# Binding the surface of Herbaspirillum YoeB

A methionine in one helix of YoeB, a putative mRNA interferase from Herbaspirillum, lies beneath a cluster of heavy-chain side chains in our starting antibody Fv. All structures and effects here are predictions, with no binding measurements behind them.

Target sequence: MKLLMTPMAQEDFAFWRRQDGELARRIARLLRRLRDGDSLPAQQVSALPLRLQGLSSVRLNAEHRLVFERLRGRIVVHQCRFHY

Starting Fv: VH: EVQLQESGPSLVKPSQTLSLTCSVTGDSFTSLSWSWIRKFPGNKLEYMGYIFSMGRKWYHPSLKSRISITRDTSKNQYYLQLNSVTTEDTATYYCARYELEYWGQGTSVTVSS VL: DIVLTQSPATLSVTPGDSVSLSCRASQSVGEFLHWYQQKSHESPRLLIKYADDLDSGIPSRFSGSGSGTDFTLSINSVETEDFGMYFCQQQGPLHWTFGGGTKLEIK

The two are predicted to dock like this:
């Protein structure tokens, strides 16, 4: 499973590395689980509305989400800061 | 089904501000980022910028001093404002969804005296 | 800026021919390269995302390949509805840009 991060997701992750190392480490573990194809806790994963078909989110905290897309052989992370 | 429709003036004089509206129908306003793209005469496409669901914005660096992308959640509308236009801003303007899988029909804008 | 150079500028073919369209980036964009089709008087349509992932509803005669700087869109057995403009678009580390396009026209 190949994991790709958009430029926006890379900027978001860099922001967390500077501002909240604990959250950055949790995001890094989440990214590894996605890359490895491991299941995620079901209560943390939500499918987005139909017009966003193909996208999923993982709750990071009250204000922030990681948004990703599962494609053939790939995971694309679109953002990991702010709510969608 | 989601539909996007651009509207605004077809003719703008140099030095004026171009203002366009993208109206979204067939779905809730609350979920998405939207983009503005323009196509110049000669088939050259330029990605102008976007606005994300919580108001997060990105603008093409060559336009950053003149461009504004905003939204009105109560009207399901997204706006492009381009200040100080010249004849080089003559183009067909499109709004589109974040991954560019849905595009509006486009609106032709001519900048001329 | 990352410049995308598409070649050829125009490709004239007969329905049933198989063709390949090239997109070359001035610096690496990884796999963040997408392909669009635009027919006369229509809006662009997404064909392929992330170099080789065919978008939902796109005919299987379309395929994409490449990574880094060198990308190809292939059409196996061109059909009459395939004529039009084809653009590549990159979403790499800098601002997003489009290629200049390839016109696919009937011979």
């Amino acid at each position: 499973m190949k994991l790709l991060m958009t430029p926006m997701a890379q900027e978001d992750f860099a922001f967390w590395r500077r501002q909240d190392g604990e959250l950055a480490r949790r995001i890094a573990r989440l990214l590894r689980r996605l890359r490895d194809g491991d299941s995620l806790p079901a209560q943390q994963v939500s499918a987005l509305p139909l017009r966003l078909q193909g996208l999923s989110s993982v709750r990071l905290n009250a204000e922030h989400r990681l948004v990703f897309e599962r494609l053939r052989g790939r995971i694309v992370v679109h953002q990991c800061r702010f709510h969608y | 089904e989601v539909q996007l429709q651009e509207s605004g003036p077809s003719l703008v004089k140099p030095s004026q501000t171009l203002s366009l509206t993208c109206s979204v129908t067939g779905d809730s306003f609350t979920s998405l980022s939207w983009s503005w793209i323009r196509k110049f005469p000669g088939n050259k496409l330029e990605y102008m910028g976007y606005i994300f669901s919580m108001g997060r914005k990105w603008y093409h660096p060559s336009l950053k001093s003149r461009i504004s992308i905003t939204r009105d959640t109560s009207k399901n509308q997204y706006y492009l404002q381009l200040n100080s236009v010249t004849t080089e801003d003559t183009a067909t303007y499109y709004c589109a969804r974040y991954e560019l899988e849905y595009w509006g029909q486009g609106t032709s804008v001519t900048v001329s005296s | 800026d990352i410049v995308l150079t598409q070649s050829p500028a125009t490709l004239s073919v007969t329905p049933g021919d198989s063709v390949s369209l090239s997109c070359r980036a001035s610096q690496s964009v990884g796999e963040f390269l997408h392909w669009y089709q635009q027919k006369s008087h229509e809006s662009p349509r997404l064909l392929i995302k992330y170099a080789d992932d065919l978008d939902s509803g796109i005919p299987s005669r379309f395929s994409g390949s490449g990574s880094g700087t060198d990308f190809t869109l292939s059409i196996n057995s061109v059909e009459t509805e395939d004529f039009g403009m084809y653009f590549c678009q990159q979403q790499g580390p800098l601002h997003w840009t489009f290629g200049g396009g390839t016109k696919l026209e009937i011979k």

That methionine is target M8; numbering runs sequentially along each chain. Each mutant is compared with the working design, the best so far, and its mutations carry forward only if it improves on that design.

## Around target M8 and the C-terminus

The first mutant pairs heavy-chain R56→L with light-chain Y50→W. R56 packs on target M8 and F82 and forms a salt bridge with D12; Y50 rests on target L71 and V76. Predicted affinity decreases, and no reliable pose emerges. Losing the charge pair or enlarging the ring could be responsible.

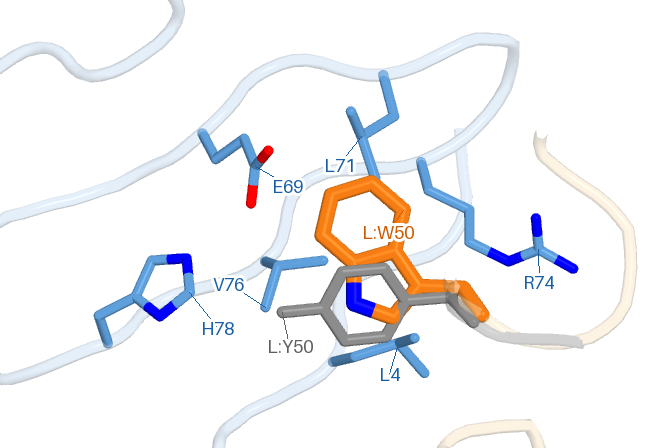
Light-chain Y50→W, overlaid on the earlier pose near target L71 and V76, with the old side chain gray, the new orange and target residues blue. In every panel, a dashed line is a polar contact in that particular model; the text counts only contacts that most of the models share.

Next come heavy-chain S28→G, S31→N and F52→S. Both serines graze target R51, S31 also grazes L52, and F52 packs on target M8 and Q79. Predicted affinity decreases, with the pose uncertain. Serine probably cannot replace the ring's nonpolar surface, though that mutation is not isolated.

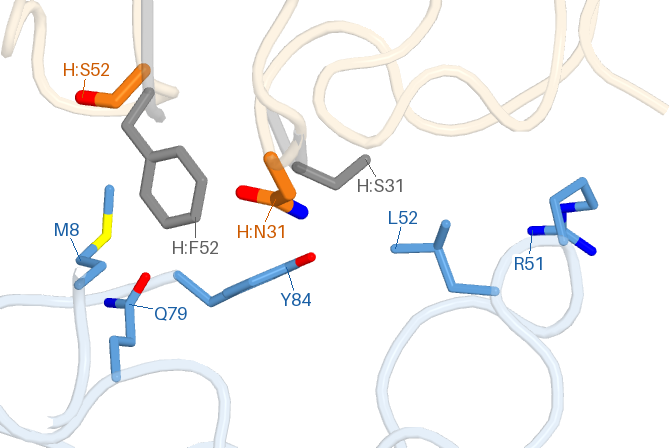
Heavy-chain S31→N and F52→S with target M8, R51, L52 and Q79.

Heavy-chain S53→L alters a residue that hydrogen-bonds to the target H83 backbone and touches Y84; its companion, light-chain W96→Y, alters one without steady contact. Predicted affinity increases, and both mutations enter the working design. Y96 stays off the target, while L53 packs on target L52, V67 and Y84. This hydrophobic packing plausibly outweighs the lost hydrogen bond.

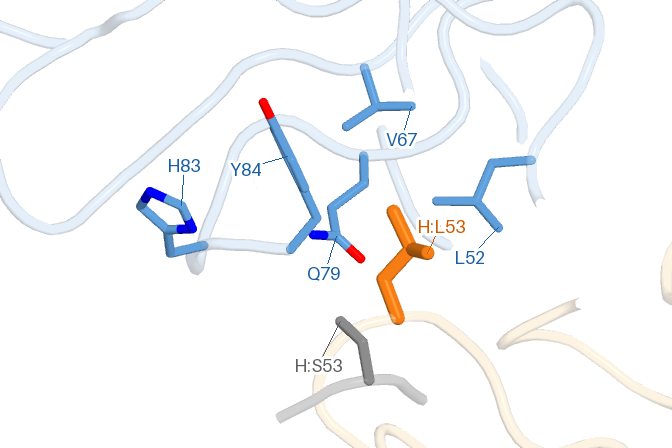
Heavy-chain S53→L with target L52, V67, H83 and Y84.

Heavy-chain S33→F and F52→L follow. S33 has no steady contact, whereas F52 now touches target M8, H78 and Q79. The result is a decrease in predicted affinity, without a dependable pose. A bulky F33 might crowd the loops, or leucine might cover less of the target.

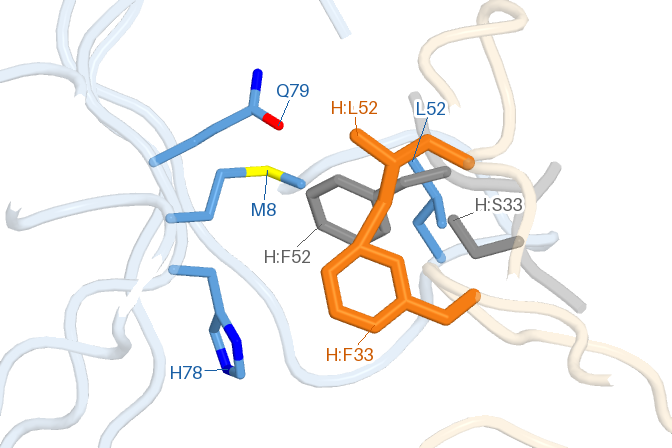
Heavy-chain S33→F and F52→L with target M8, H78 and Q79.

## The edge around target L71 and R74

Light-chain K49→M and L54→G change a framework lysine that pairs with target E69 and touches L71, and a leucine whose backbone hydrogen-bonds to target R72. Predicted affinity decreases, and the placement is unclear. Methionine cannot form the salt bridge, and glycine may loosen the loop.

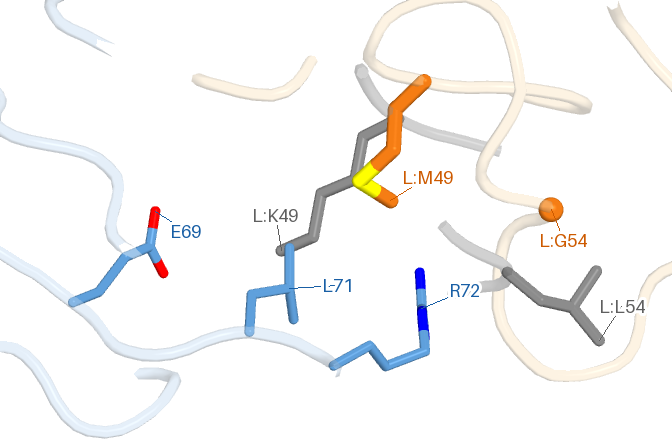
Light-chain K49→M and L54→G with target E69, L71 and R72.

Now consider heavy-chain E99→T with light-chain D53→L. E99 sits near the like-charged target E69; D53 touches target L71 and forms a salt bridge with R72. Here predicted affinity increases, so both are kept. T99 makes no steady contact, and light-chain L53 packs on target L71 and R74. Relieved repulsion and nonpolar packing may together repay the lost salt bridge.

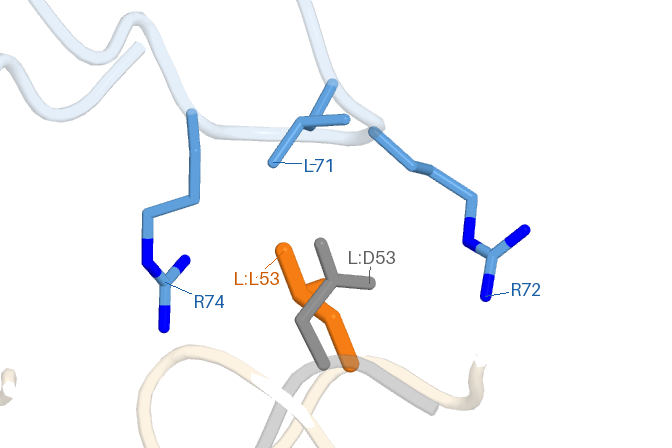
Light-chain D53→L with target L71, R72 and R74.

Heavy-chain D27→Y accompanies light-chain E31→D. D27 currently lacks steady contact, while E31 packs on target K2 and L4 and forms salt bridges with K2 and R74. Predicted affinity is essentially unchanged. Y27 only brushes target Q53. The shorter D31 keeps K2 and L4 but loses R74, suggesting that this bridge is dispensable.

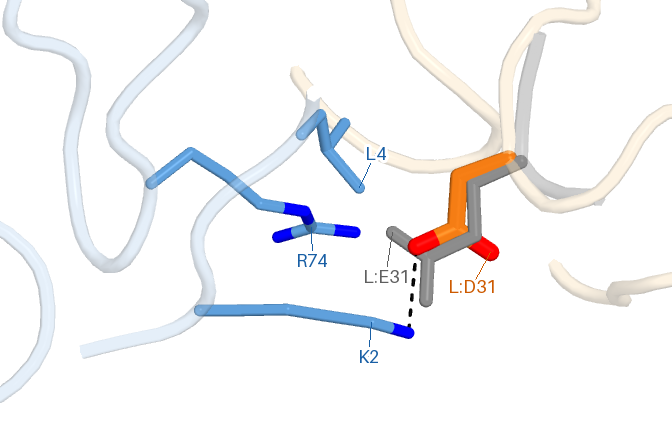
Light-chain E31→D with target K2, L4 and R74.

## The heavy-chain loops and the target's first strand

Heavy-chain L53→F and R56→S alter the leucine on target L52, V67 and Y84, and the arginine contacting target M8, D12, Q79 and F82. Predicted affinity decreases. F53 retains only Y84, and S56 scarcely reaches M8. A poorly fitting ring and the missing salt bridge could each contribute.

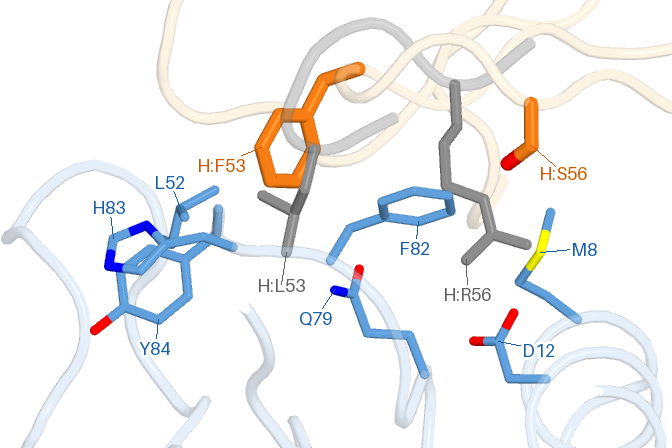
Heavy-chain L53→F and R56→S with target M8, D12, L52, F82 and Y84.

The next mutant combines heavy-chain F29→Y and S31→A with light-chain G92→L. F29 packs on target L50, while S31 and G92 graze target R51 and P7, respectively. We see predicted affinity decrease. Y29 moves to target L52, A31 loses contact, and light-chain L92 still just brushes P7. These small shifts offer no clear explanation.

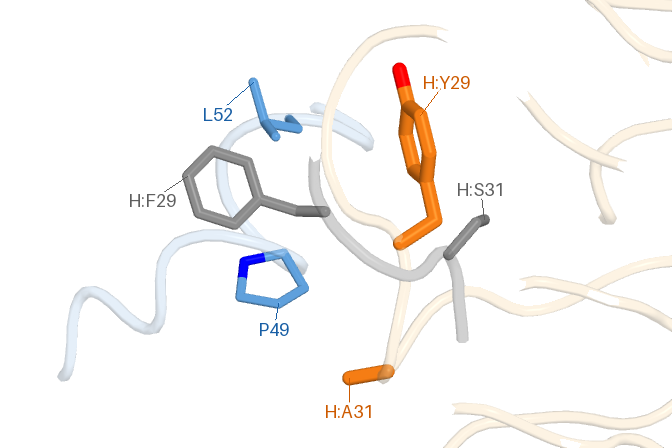
Heavy-chain F29→Y and S31→A near target P49 and L52, with the old binder overlaid on the new pose.

Heavy-chain T30→W and F52→L join light-chain F32→T. T30 skims target R51, F52 covers target M8 and Q79, and F32 lies across target L4, M5 and T6. Predicted affinity decreases sharply. W30 reaches target P49, but heavy-chain L52 keeps only M8, and T32 merely grazes M5. Removing both rings probably sacrifices too much packing.

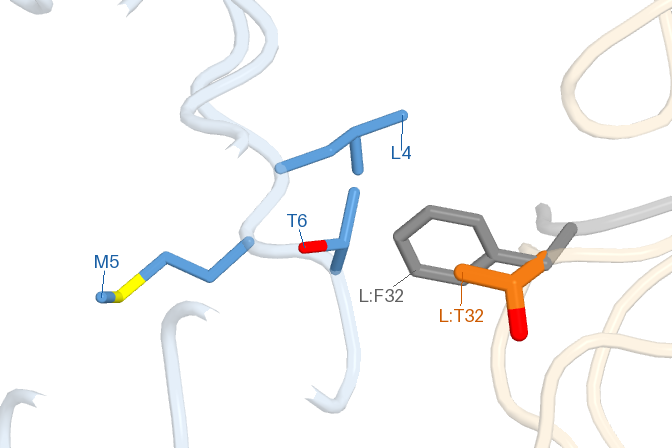
Light-chain F32→T with target L4, M5 and T6.

Heavy-chain F29→V comes with light-chain E31→Q and P93→T. F29 touches target L50, E31 bridges target K2 and R74, and P93 brushes target P7. Predicted affinity increases, and the working design adopts all three. V29 loses contact, Q31 hydrogen-bonds to K2 and packs on target L4, and T93 still brushes P7. Elsewhere, heavy-chain L32 gains target L55, and light-chain L94 gains P7 and M8. The benefit may therefore come indirectly, from loops settling differently.

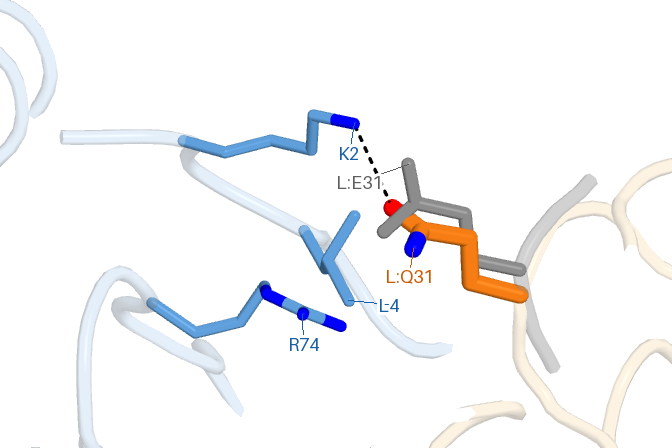
Light-chain E31→Q with target K2, L4 and R74.

Take heavy-chain L32→P and Y102→R with light-chain F32→W. L32 rests on target L55, Y102 has no steady contact, and F32 spans target L4, M5 and T6. A large decrease in predicted affinity follows. W32 keeps those contacts and adds target V76, but P32 only grazes target L52, and R102 stays clear. Proline may distort CDR-H1, or tryptophan may displace neighbors: light-chain Q31 loses target L4, and L94 loses M8.

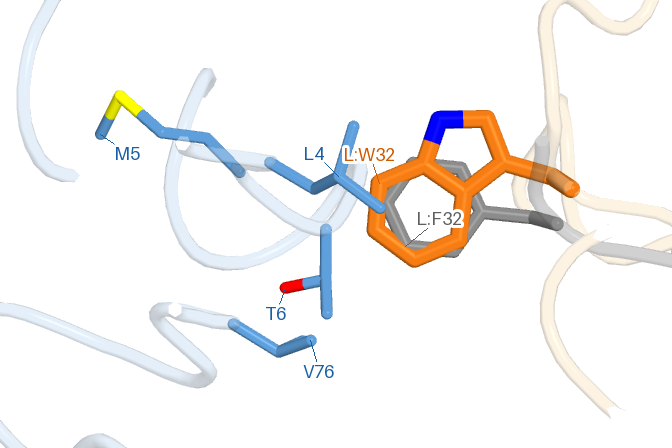
Light-chain F32→W with target L4, M5, T6 and V76.

## The target's helix and the neighboring strands

Heavy-chain M54→D and light-chain L94→R put charges where methionine packs on target F82, H83 and Y84, and leucine on target P7 and M8. Predicted affinity holds about level. D54 keeps only F82, while R94 forms a salt bridge with target E11, which may offset the lost packing.

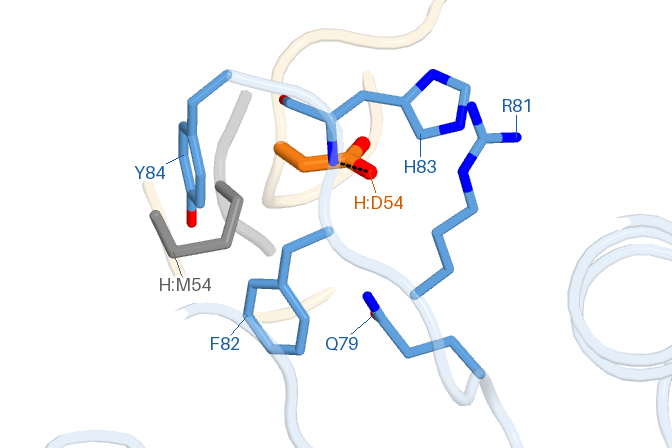
Heavy-chain M54→D with target F82, H83 and Y84.

Heavy-chain S33→V and F52→Y revisit the noncontacting serine and the ring on target M8 and Q79. There is little change in predicted affinity. V33 makes no steady contact; Y52 keeps M8 and hydrogen-bonds to the target H78 backbone. The preserved ring probably explains the tolerance.

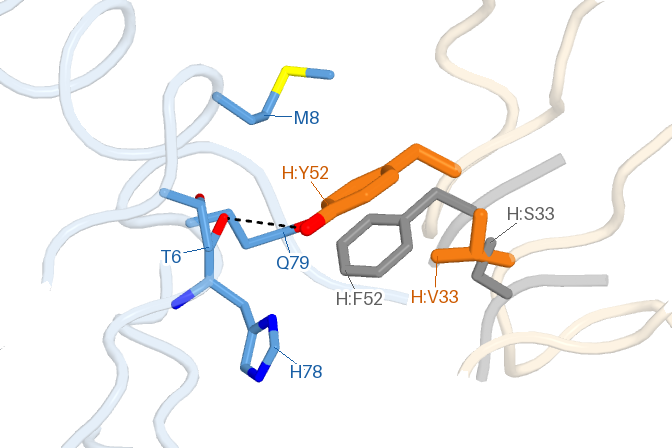
Heavy-chain S33→V and F52→Y with target M8, H78 and Q79.

Heavy-chain L32→I and F52→M change the residues on target L55 and on target M8 and Q79. Predicted affinity stays much the same. I32 spreads over target L52, L55 and H78, while M52 keeps M8. Aromaticity seems optional at position 52, at least alongside I32.

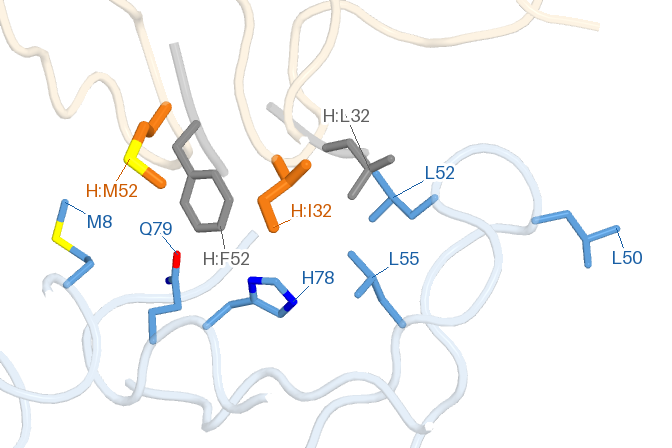
Heavy-chain L32→I and F52→M with target M8, L52, L55 and H78.

Light-chain Y50→K and G92→P replace a tyrosine packed on target L4, L71 and V76 and a glycine grazing target P7. Predicted affinity decreases steeply. The pose shifts, leaving K50 brushing target G73 and R74, and P92 brushing L4 and M5. Lysine probably suits this hydrophobic patch poorly, and proline may strain CDR-L3.

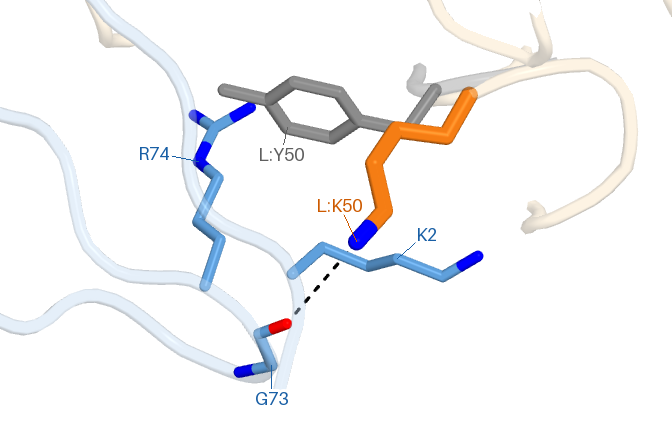
Light-chain Y50→K near target K2, G73 and R74, with the old binder overlaid on the new pose.

## What this surface asks of a binder

The best design carries heavy-chain F29→V, S53→L and E99→T, plus light-chain E31→Q, D53→L, P93→T and W96→Y. Its predicted affinity is far above the start's, with moderate confidence in the modelled interface.

Final Fv: VH: EVQLQESGPSLVKPSQTLSLTCSVTGDSVTSLSWSWIRKFPGNKLEYMGYIFLMGRKWYHPSLKSRISITRDTSKNQYYLQLNSVTTEDTATYYCARYTLEYWGQGTSVTVSS VL: DIVLTQSPATLSVTPGDSVSLSCRASQSVGQFLHWYQQKSHESPRLLIKYADLLDSGIPSRFSGSGSGTDFTLSINSVETEDFGMYFCQQQGTLHYTFGGGTKLEIK

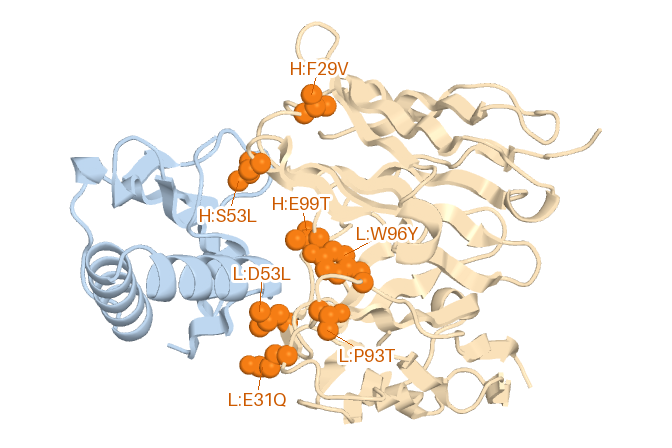
The final complex, with the target pale blue, the binder pale orange and side chains that differ from the start as orange spheres.

Because mutations come in groups, individual preferences remain inferences. On the heavy chain, the predictions favor F52 over target M8, with tyrosine or methionine tolerated, leucine at 53 against target V67 and Y84, and R56 paired with target D12. Position 32 suits leucine or isoleucine against target L55, and position 99 suits a neutral residue.

On the light chain, they favor F32 across target L4, M5 and T6, Y50 on target L4, L71 and V76, and K49 and L53 beside target L71. Neutral Q31 suffices for target K2.

The predictions argue against an acid near target E69, small polar replacements for the contacting rings or heavy-chain R56, and proline at heavy-chain 32 or light-chain 92. Extra bulk is no sure help either: mutants with tryptophan at light-chain 32 or 50, or phenylalanine at heavy-chain 53, all have lower predicted affinity.